A protein surface that mixes exposed hydrophobic side chains with hydroxyls, charges and open backbone poses a double problem: a binder must cover the greasy parts while replacing the hydrogen bonds that polar groups would otherwise make with water. Here that surface belongs to an HPr domain-containing protein from Robinsoniella.

Target: MITYKRWKGGKLMTKMPVNFQSPEDIIKFVNIVSSYDYDVDLKCGHYVVDAKSLVSAFTLSNSTNIEMQIHGDDCNELLVHVAEYLCN

Starting minibinder, 94 residues: SNKILANYFLNPEAFKDLEKFLKEIAKKISDKEQKKIIKEVKKLLKEVFKMIEEERERARKGRGSKEAVEEIARKLQRIDRLLKKLIKLIKAQQ

Co-folded model of the target and the binder:
């Protein structure tokens, strides 16, 4: 599991690879992320979608190599709550 | 945001997994309000898919329409709100 931080508009950005085993995983993930104020994206190749949009997250449901991008400081609590979707 | 639009314009198969999910949920529910929401989402998905195909063709010819893209975005946002409402209603009955 690889974390990469870089600046976006003066804020830290955390990158974590994720995967989803089922539509239910996508629903749970979006609900967790939506409870936080962070700006969170899902990136797959050239596609970048809002991780707080359920309709958008479903577009990646059969994809591999999905990267969660969290914009902001101190996202450890969010990472704990989404830990089951983080890749090894 | 505009991120939603980019993915749907690049990947027309993006709707297949959502349609499959809706079909599976529809088999398991009996509530009339929940079924009505599923029908509305399916209708909006068909409309959005057609609008995206038409705009993709116009954009290929250099005739893209900002108005059409914005309307597609509004319909996608409505779909998102309806899906979240559906899931909230299903959870409230468990």
């Amino acid at each position: 599991m690889i974390t990469y931080k870089r600046w976006k508009g003066g804020k830290l950005m955390t990158k974590m690879p994720v995967n989803f085993q089922s539509p239910e995983d996508i629903i749970k993930f979006v609900n967790i992320v939506s409870s936080y104020d962070y700006d969170v994206d899902l990136k797959c190749g050239h596609y970048v979608v809002d991780a707080k949009s359920l309709v958008s997250a479903f577009t990646l449901s059969n994809s591999t190599n999905i990267e969660m991008q969290i914009h902001g400081d101190d996202c450890n609590e969010l990472l704990v709550h989404v830990a089951e979707y983080l890749c090894n | 945001s505009n991120k939603i639009l980019a993915n749907y314009f690049l990947n027309p198969e993006a709707f297949k997994d959502l349609e499959k999910f809706l079909k599976e949920i529809a088999k398991k529910i009996s509530d009339k309000e929940q079924k009505k929401i599923i029908k509305e989402v399916k209708k909006l998905l068909k409309e959005v898919f057609k609008m995206i195909e038409e705009e993709r063709e116009r954009a290929r010819k250099g005739r893209g329409s900002k108005e059409a893209v914005e309307e597609i975005a509004r319909k996608l946002q409505r779909i998102d709100r309806l899906l979240k409402k559906l899931i909230k209603l299903i959870k409230a009955q468990q």

Nothing is measured in a lab; structures and outcomes alike are computed. Every swap is in the binder, and each variant is built on and compared with the current lead, the best design so far.

## Variant 1: N7G/I79L

Is the predicted effect of N7G/I79L on affinity positive, negative or null? Null, so the starting design stays. Glycine in the binder's strand gives up N7's contact with target V49 and its hydrogen bond to target T59. In helix 3, leucine meets target V55 as isoleucine did. The N7 contacts appear dispensable.

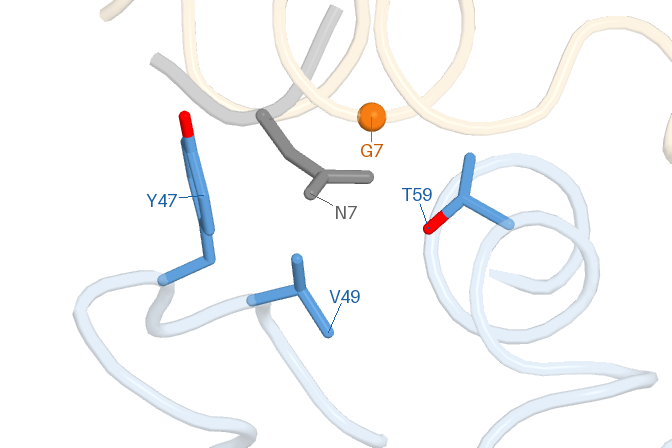
N7G near target Y47, V49 and T59, with the old side chain gray, the new one orange and target residues blue. The close-ups each come from a single predicted structure, whose polar contacts are dashed; a bond that most other predictions lack is treated as absent in the text.

## Variant 2: D80K

Does D80K sacrifice predicted binding strength? Yes, a great deal, and it is dropped. In helix 3, binder D80 hydrogen-bonds to target S53 and the backbone of L54 and V55. A carboxylate can accept bonds from backbone NH groups, whereas lysine cannot. That is a plausible cause, though the variant cannot be placed reliably on the target.

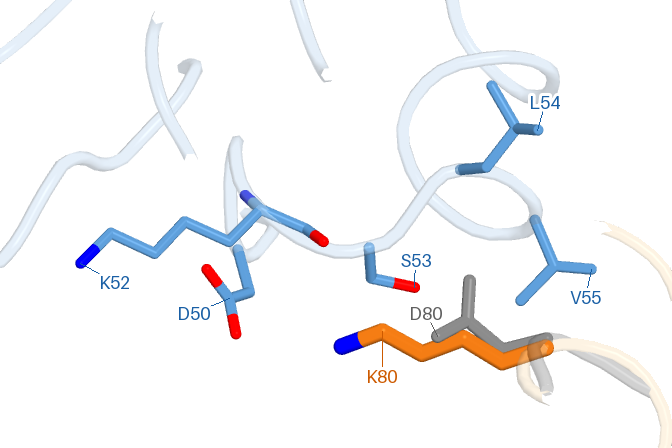
D80K, laid onto the earlier pose, with target D50, K52, S53, L54 and V55.

## Variant 3: A14G

How does A14G rate for predicted affinity? Positive, most likely, and it becomes the current lead. The alanine in helix 1 rests against target T59, while glycine only grazes F58 and T59. Removing a methyl may let the helix settle more comfortably, but the contacts do not explain the gain.

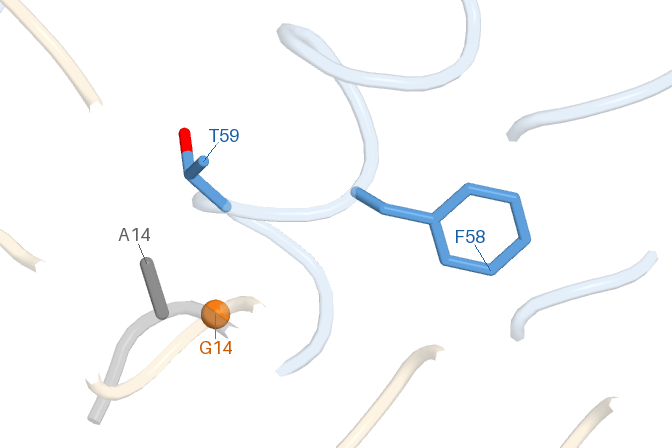
A14G beside target F58 and T59.

## Variant 4: F9I/F21W

What does F9I/F21W do to affinity for the target? Predicted affinity increases greatly, and both swaps join A14G in the current lead. Binder F9 had no stable contact, but I9 lies against target Y47 and makes a backbone-to-backbone hydrogen bond with target V48. In helix 1, tryptophan offers a larger ring to the same target P23, I27 and F58.

The binder shifts, bringing its Y8 onto target V48, V49 and D50 and taking its L10 off target Y47. Strand pairing and broader hydrophobic cover may both help; neither swap can take the credit alone.

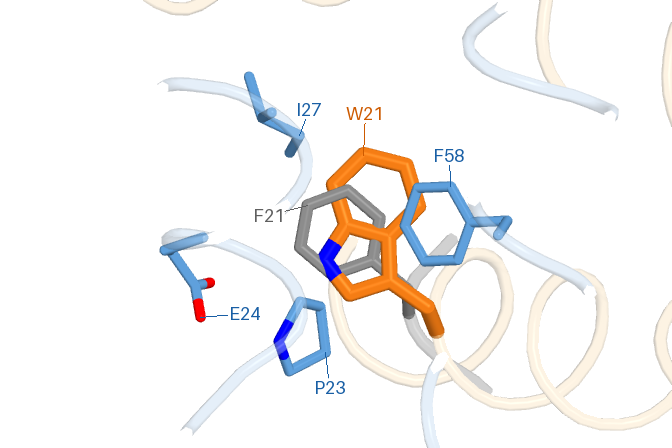
F21W among target P23, E24, I27 and F58.

## Variant 5: I4L/N11P

Is the modelled effect of I4L/N11P positive, negative or null? Negative, and the pair is set aside. Leucine loses I4's contact with target K8. Proline, in the loop after the strand, keeps target Y47 and adds T59 and L60. However, the binder moves, breaking the hydrogen bonds from its I9 to target V48 and from its D17 to target S61. Proline's rigid backbone may pull the strand out of alignment.

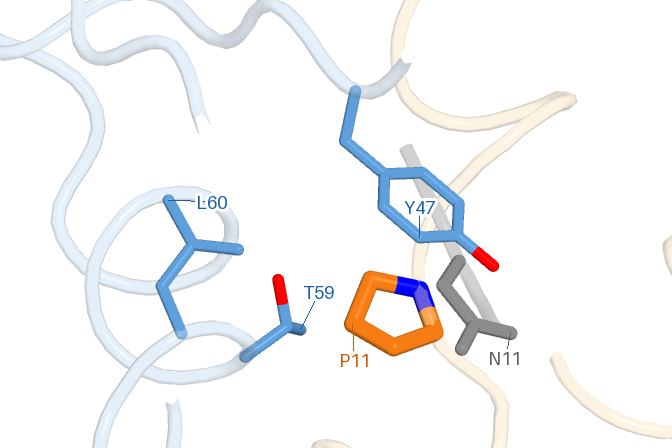
N11P with target Y47, T59 and L60.

## Variant 6: I4L/A6N

Does I4L/A6N cost binding strength? No, predicted strength is preserved, and the current lead stays. Contact with target K8 disappears again, as does binder A6's faint contact with target Y4, K5 and R6, and the pose changes. This stretch of strand seems tolerant, which points to proline as the likelier problem in variant 5.

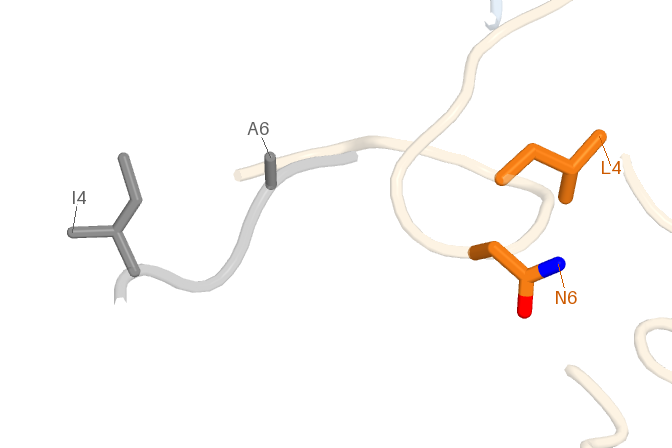
I4L and A6N, with the old binder laid onto the new pose and no target residue close enough to draw.

## Variant 7: N11P/D17V

How should N11P/D17V be rated for expected affinity? Negative, most likely, so neither swap is kept. In helix 1, valine trades D17's hydrogen bonds to target S61 and N62 for nonpolar contact with F58 and N62. Proline still touches target Y47, but the binder shifts and its I9 loses both Y47 and the bond to V48. Either swap could contribute.

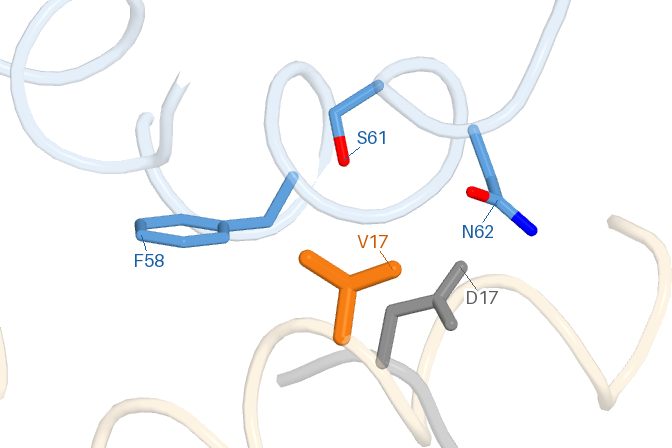
D17V near target F58, S61 and N62.

## Variant 8: W21M

How does W21M affect affinity? Computed affinity falls sharply, and tryptophan stays. Its ring spans target P23, I27 and F58, whereas methionine reaches only F58. The binder also repositions and loses the backbone bond from its I9 to target V48. A slim, flexible side chain apparently cannot replace a broad ring on this patch.

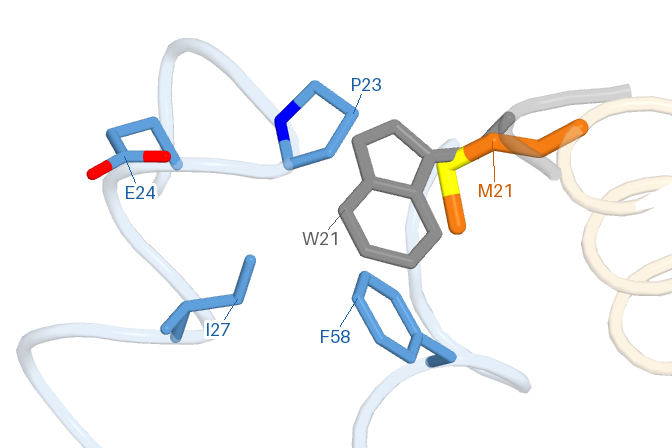
W21M with target P23, E24, I27 and F58.

## Variant 9: N2Q

Is N2Q positive, negative or null for predicted affinity? Null, and it is not carried forward. Near the binder's N terminus, asparagine skims target K8 and G9, and glutamine skims G10. Lengthening such a peripheral amide probably changes little.

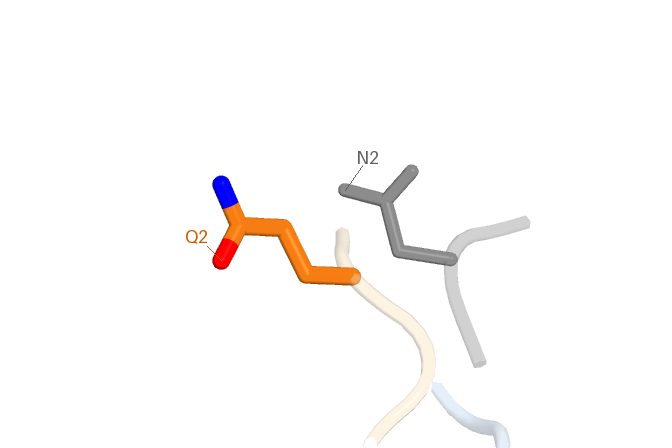
N2Q, with no target residue near enough to show.

## Variant 10: K3D/D80E

Does K3D/D80E give up binding strength? Yes, the predicted loss is large, and the current lead stands. Binder K3 lies along target W7; aspartate reverses the charge and merely brushes target V48. Glutamate keeps D80's bond to the target's L54 backbone and adds bonds to S53 and the V55 backbone, yet the binder shifts. The longer acid may displace it, or the charge reversal may be responsible. Extra hydrogen bonds do not guarantee a better design.

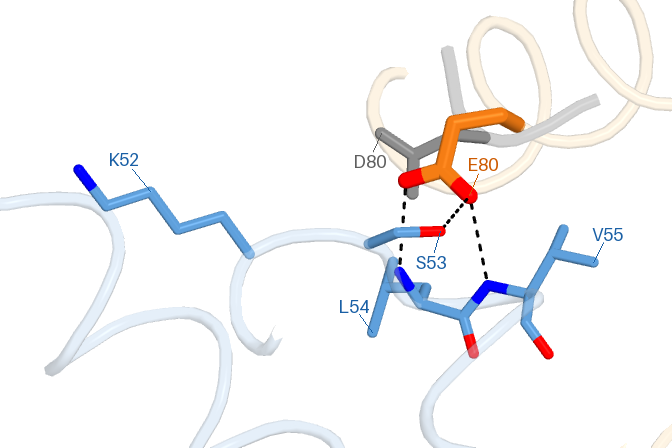
D80E beside target K52, S53, L54 and V55.

## Variant 11: S1N/K84R

How does S1N/K84R rate for modelled affinity? Null, most likely, so the current lead is unchanged. Neither residue at binder position 1 engages the target consistently. In helix 3, arginine retains lysine's hydrogen bond to the target's K52 backbone and adds one to S34. Losses elsewhere may offset this: binder D17 releases target S61, and binder L18 leaves target V55.

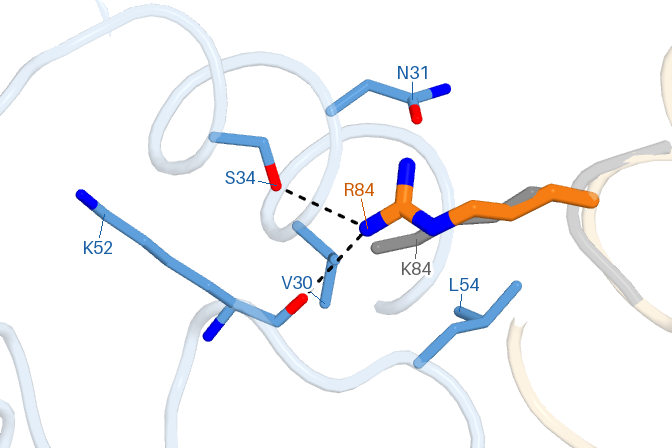
K84R with target V30, N31, S34, K52 and L54.

## Variant 12: D17A

What happens to affinity with D17A? It is predicted to drop steeply, so aspartate remains. Alanine's methyl cannot hydrogen-bond to target S61 and N62. The binder moves, and its Y8 swings from target V48, V49 and D50 to V55. This single swap suggests that D17's polar contacts help hold helix 1 in place.

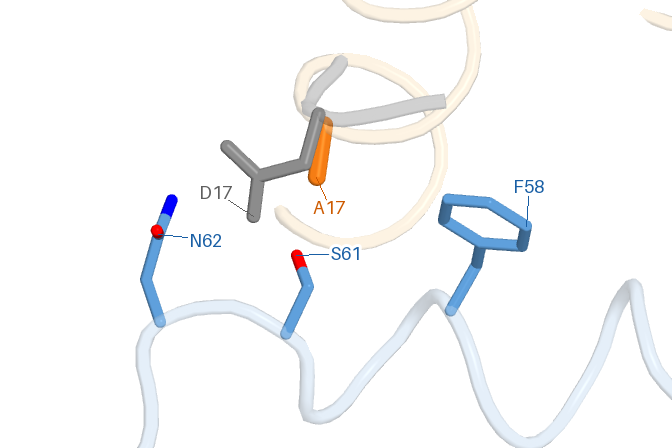
D17A near target F58, S61 and N62.

## Variant 13: Y8R

Is the computed effect of Y8R positive, negative or null? Null, and the current lead keeps tyrosine. Arginine abandons target V48, V49 and D50 without finding a lasting partner, while binder L10 gains contact with target T59. Y8's contacts thus look replaceable, and their loss alone is a poor explanation for the earlier setbacks.

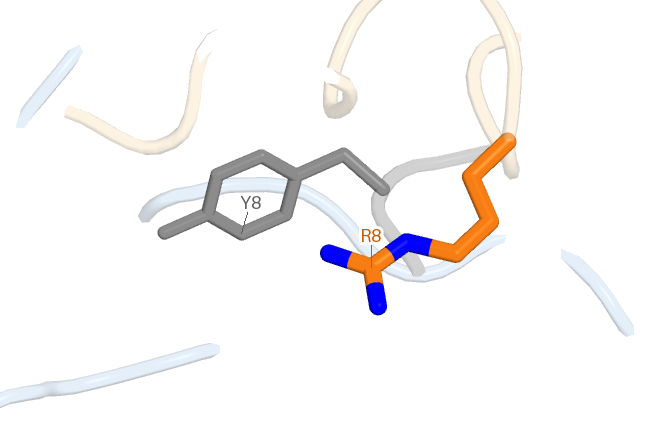
Y8R, with the old binder laid onto the new pose and no target residue within drawing range.

## Variant 14: N7T/W21L

Does N7T/W21L sacrifice binding strength? Yes, predicted strength falls a long way, and the pair is discarded. Threonine gains contact with target T59, while leucine keeps target I27 and F58 but misses P23. The shifted binder forms new hydrogen bonds but loses the one from its I9 to target V48. The resemblance to W21M implicates the smaller side chain at position 21, though N7T may contribute.

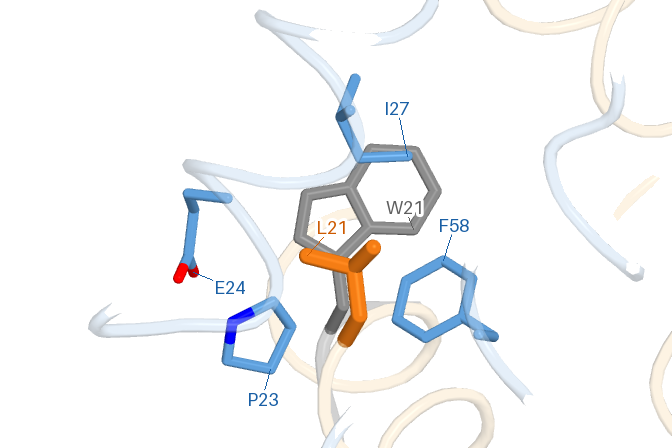
W21L with target P23, E24, I27 and F58, the old binder laid onto the new pose.

## Variant 15: I4M/N11Y

How would you rate I4M/N11Y for predicted affinity? Strongly negative, most likely, and neither swap is adopted. Methionine loses target K8, tyrosine touches target Y47 as asparagine did, and binder Y8 leaves target V48, V49 and D50. Similar losses are tolerated in variants 6 and 13, so the contacts do not readily explain this drop.

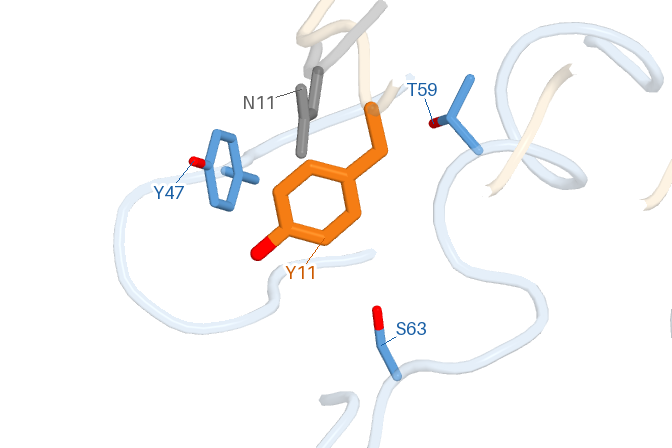
N11Y beside target Y47, T59 and S63.

## Variant 16: A6W/Y8S

What is the effect of A6W/Y8S on affinity? Modelled affinity decreases greatly, and the current lead holds. Tryptophan finds no stable target contact, serine exchanges Y8's packing for a backbone hydrogen bond with target V48, and the pose changes. Added bulk at position 6 or a very small side chain at 8 may unsettle the strand, but the two cannot be separated.

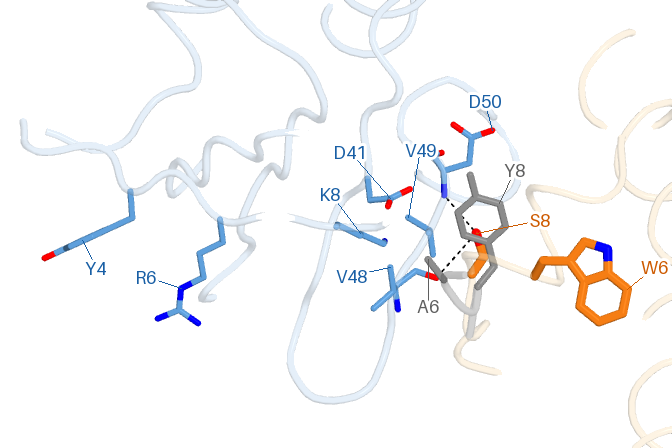
A6W and Y8S with target Y4, R6, K8, D41, V48, V49 and D50.

## What this target wants

The best design carries F9I/A14G/F21W and is predicted to bind far better than the start, with a confidently modelled interface.

Final sequence: SNKILANYILNPEGFKDLEKWLKEIAKKISDKEQKKIIKEVKKLLKEVFKMIEEERERARKGRGSKEAVEEIARKLQRIDRLLKKLIKLIKAQQ

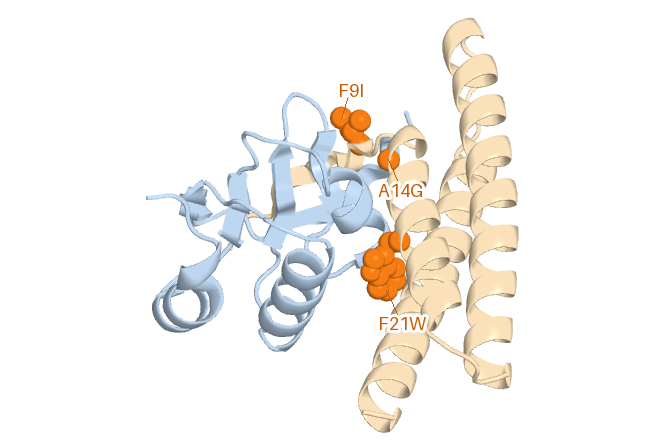
The final complex, with the target pale blue, the binder pale orange and side chains that differ from the start as orange spheres.

The predictions favor hydrophobic cover held in place by polar contacts. Binder position 21 suits a broad aromatic, tryptophan, spanning target P23, I27 and F58. Aliphatic binder residues L18, L76, I79, L83 and I87 extend that cover across target I27, L54, V55 and F58. Binder I9 meets target Y47 and pairs its backbone with V48, and glycine is preferred to alanine at binder position 14.

The favored polar anchors are binder D17, facing target S61 and N62, and binder D80, facing target S53 and the L54 backbone. Either lysine or arginine at binder position 84 reaches the target's K52 backbone.

The predictions argue against smaller, nonaromatic side chains at 21, nonpolar ones at 17 and lysine at 80. Proline or tyrosine at 11, K3D/D80E and A6W/Y8S also deserve caution, although that evidence comes only from paired swaps.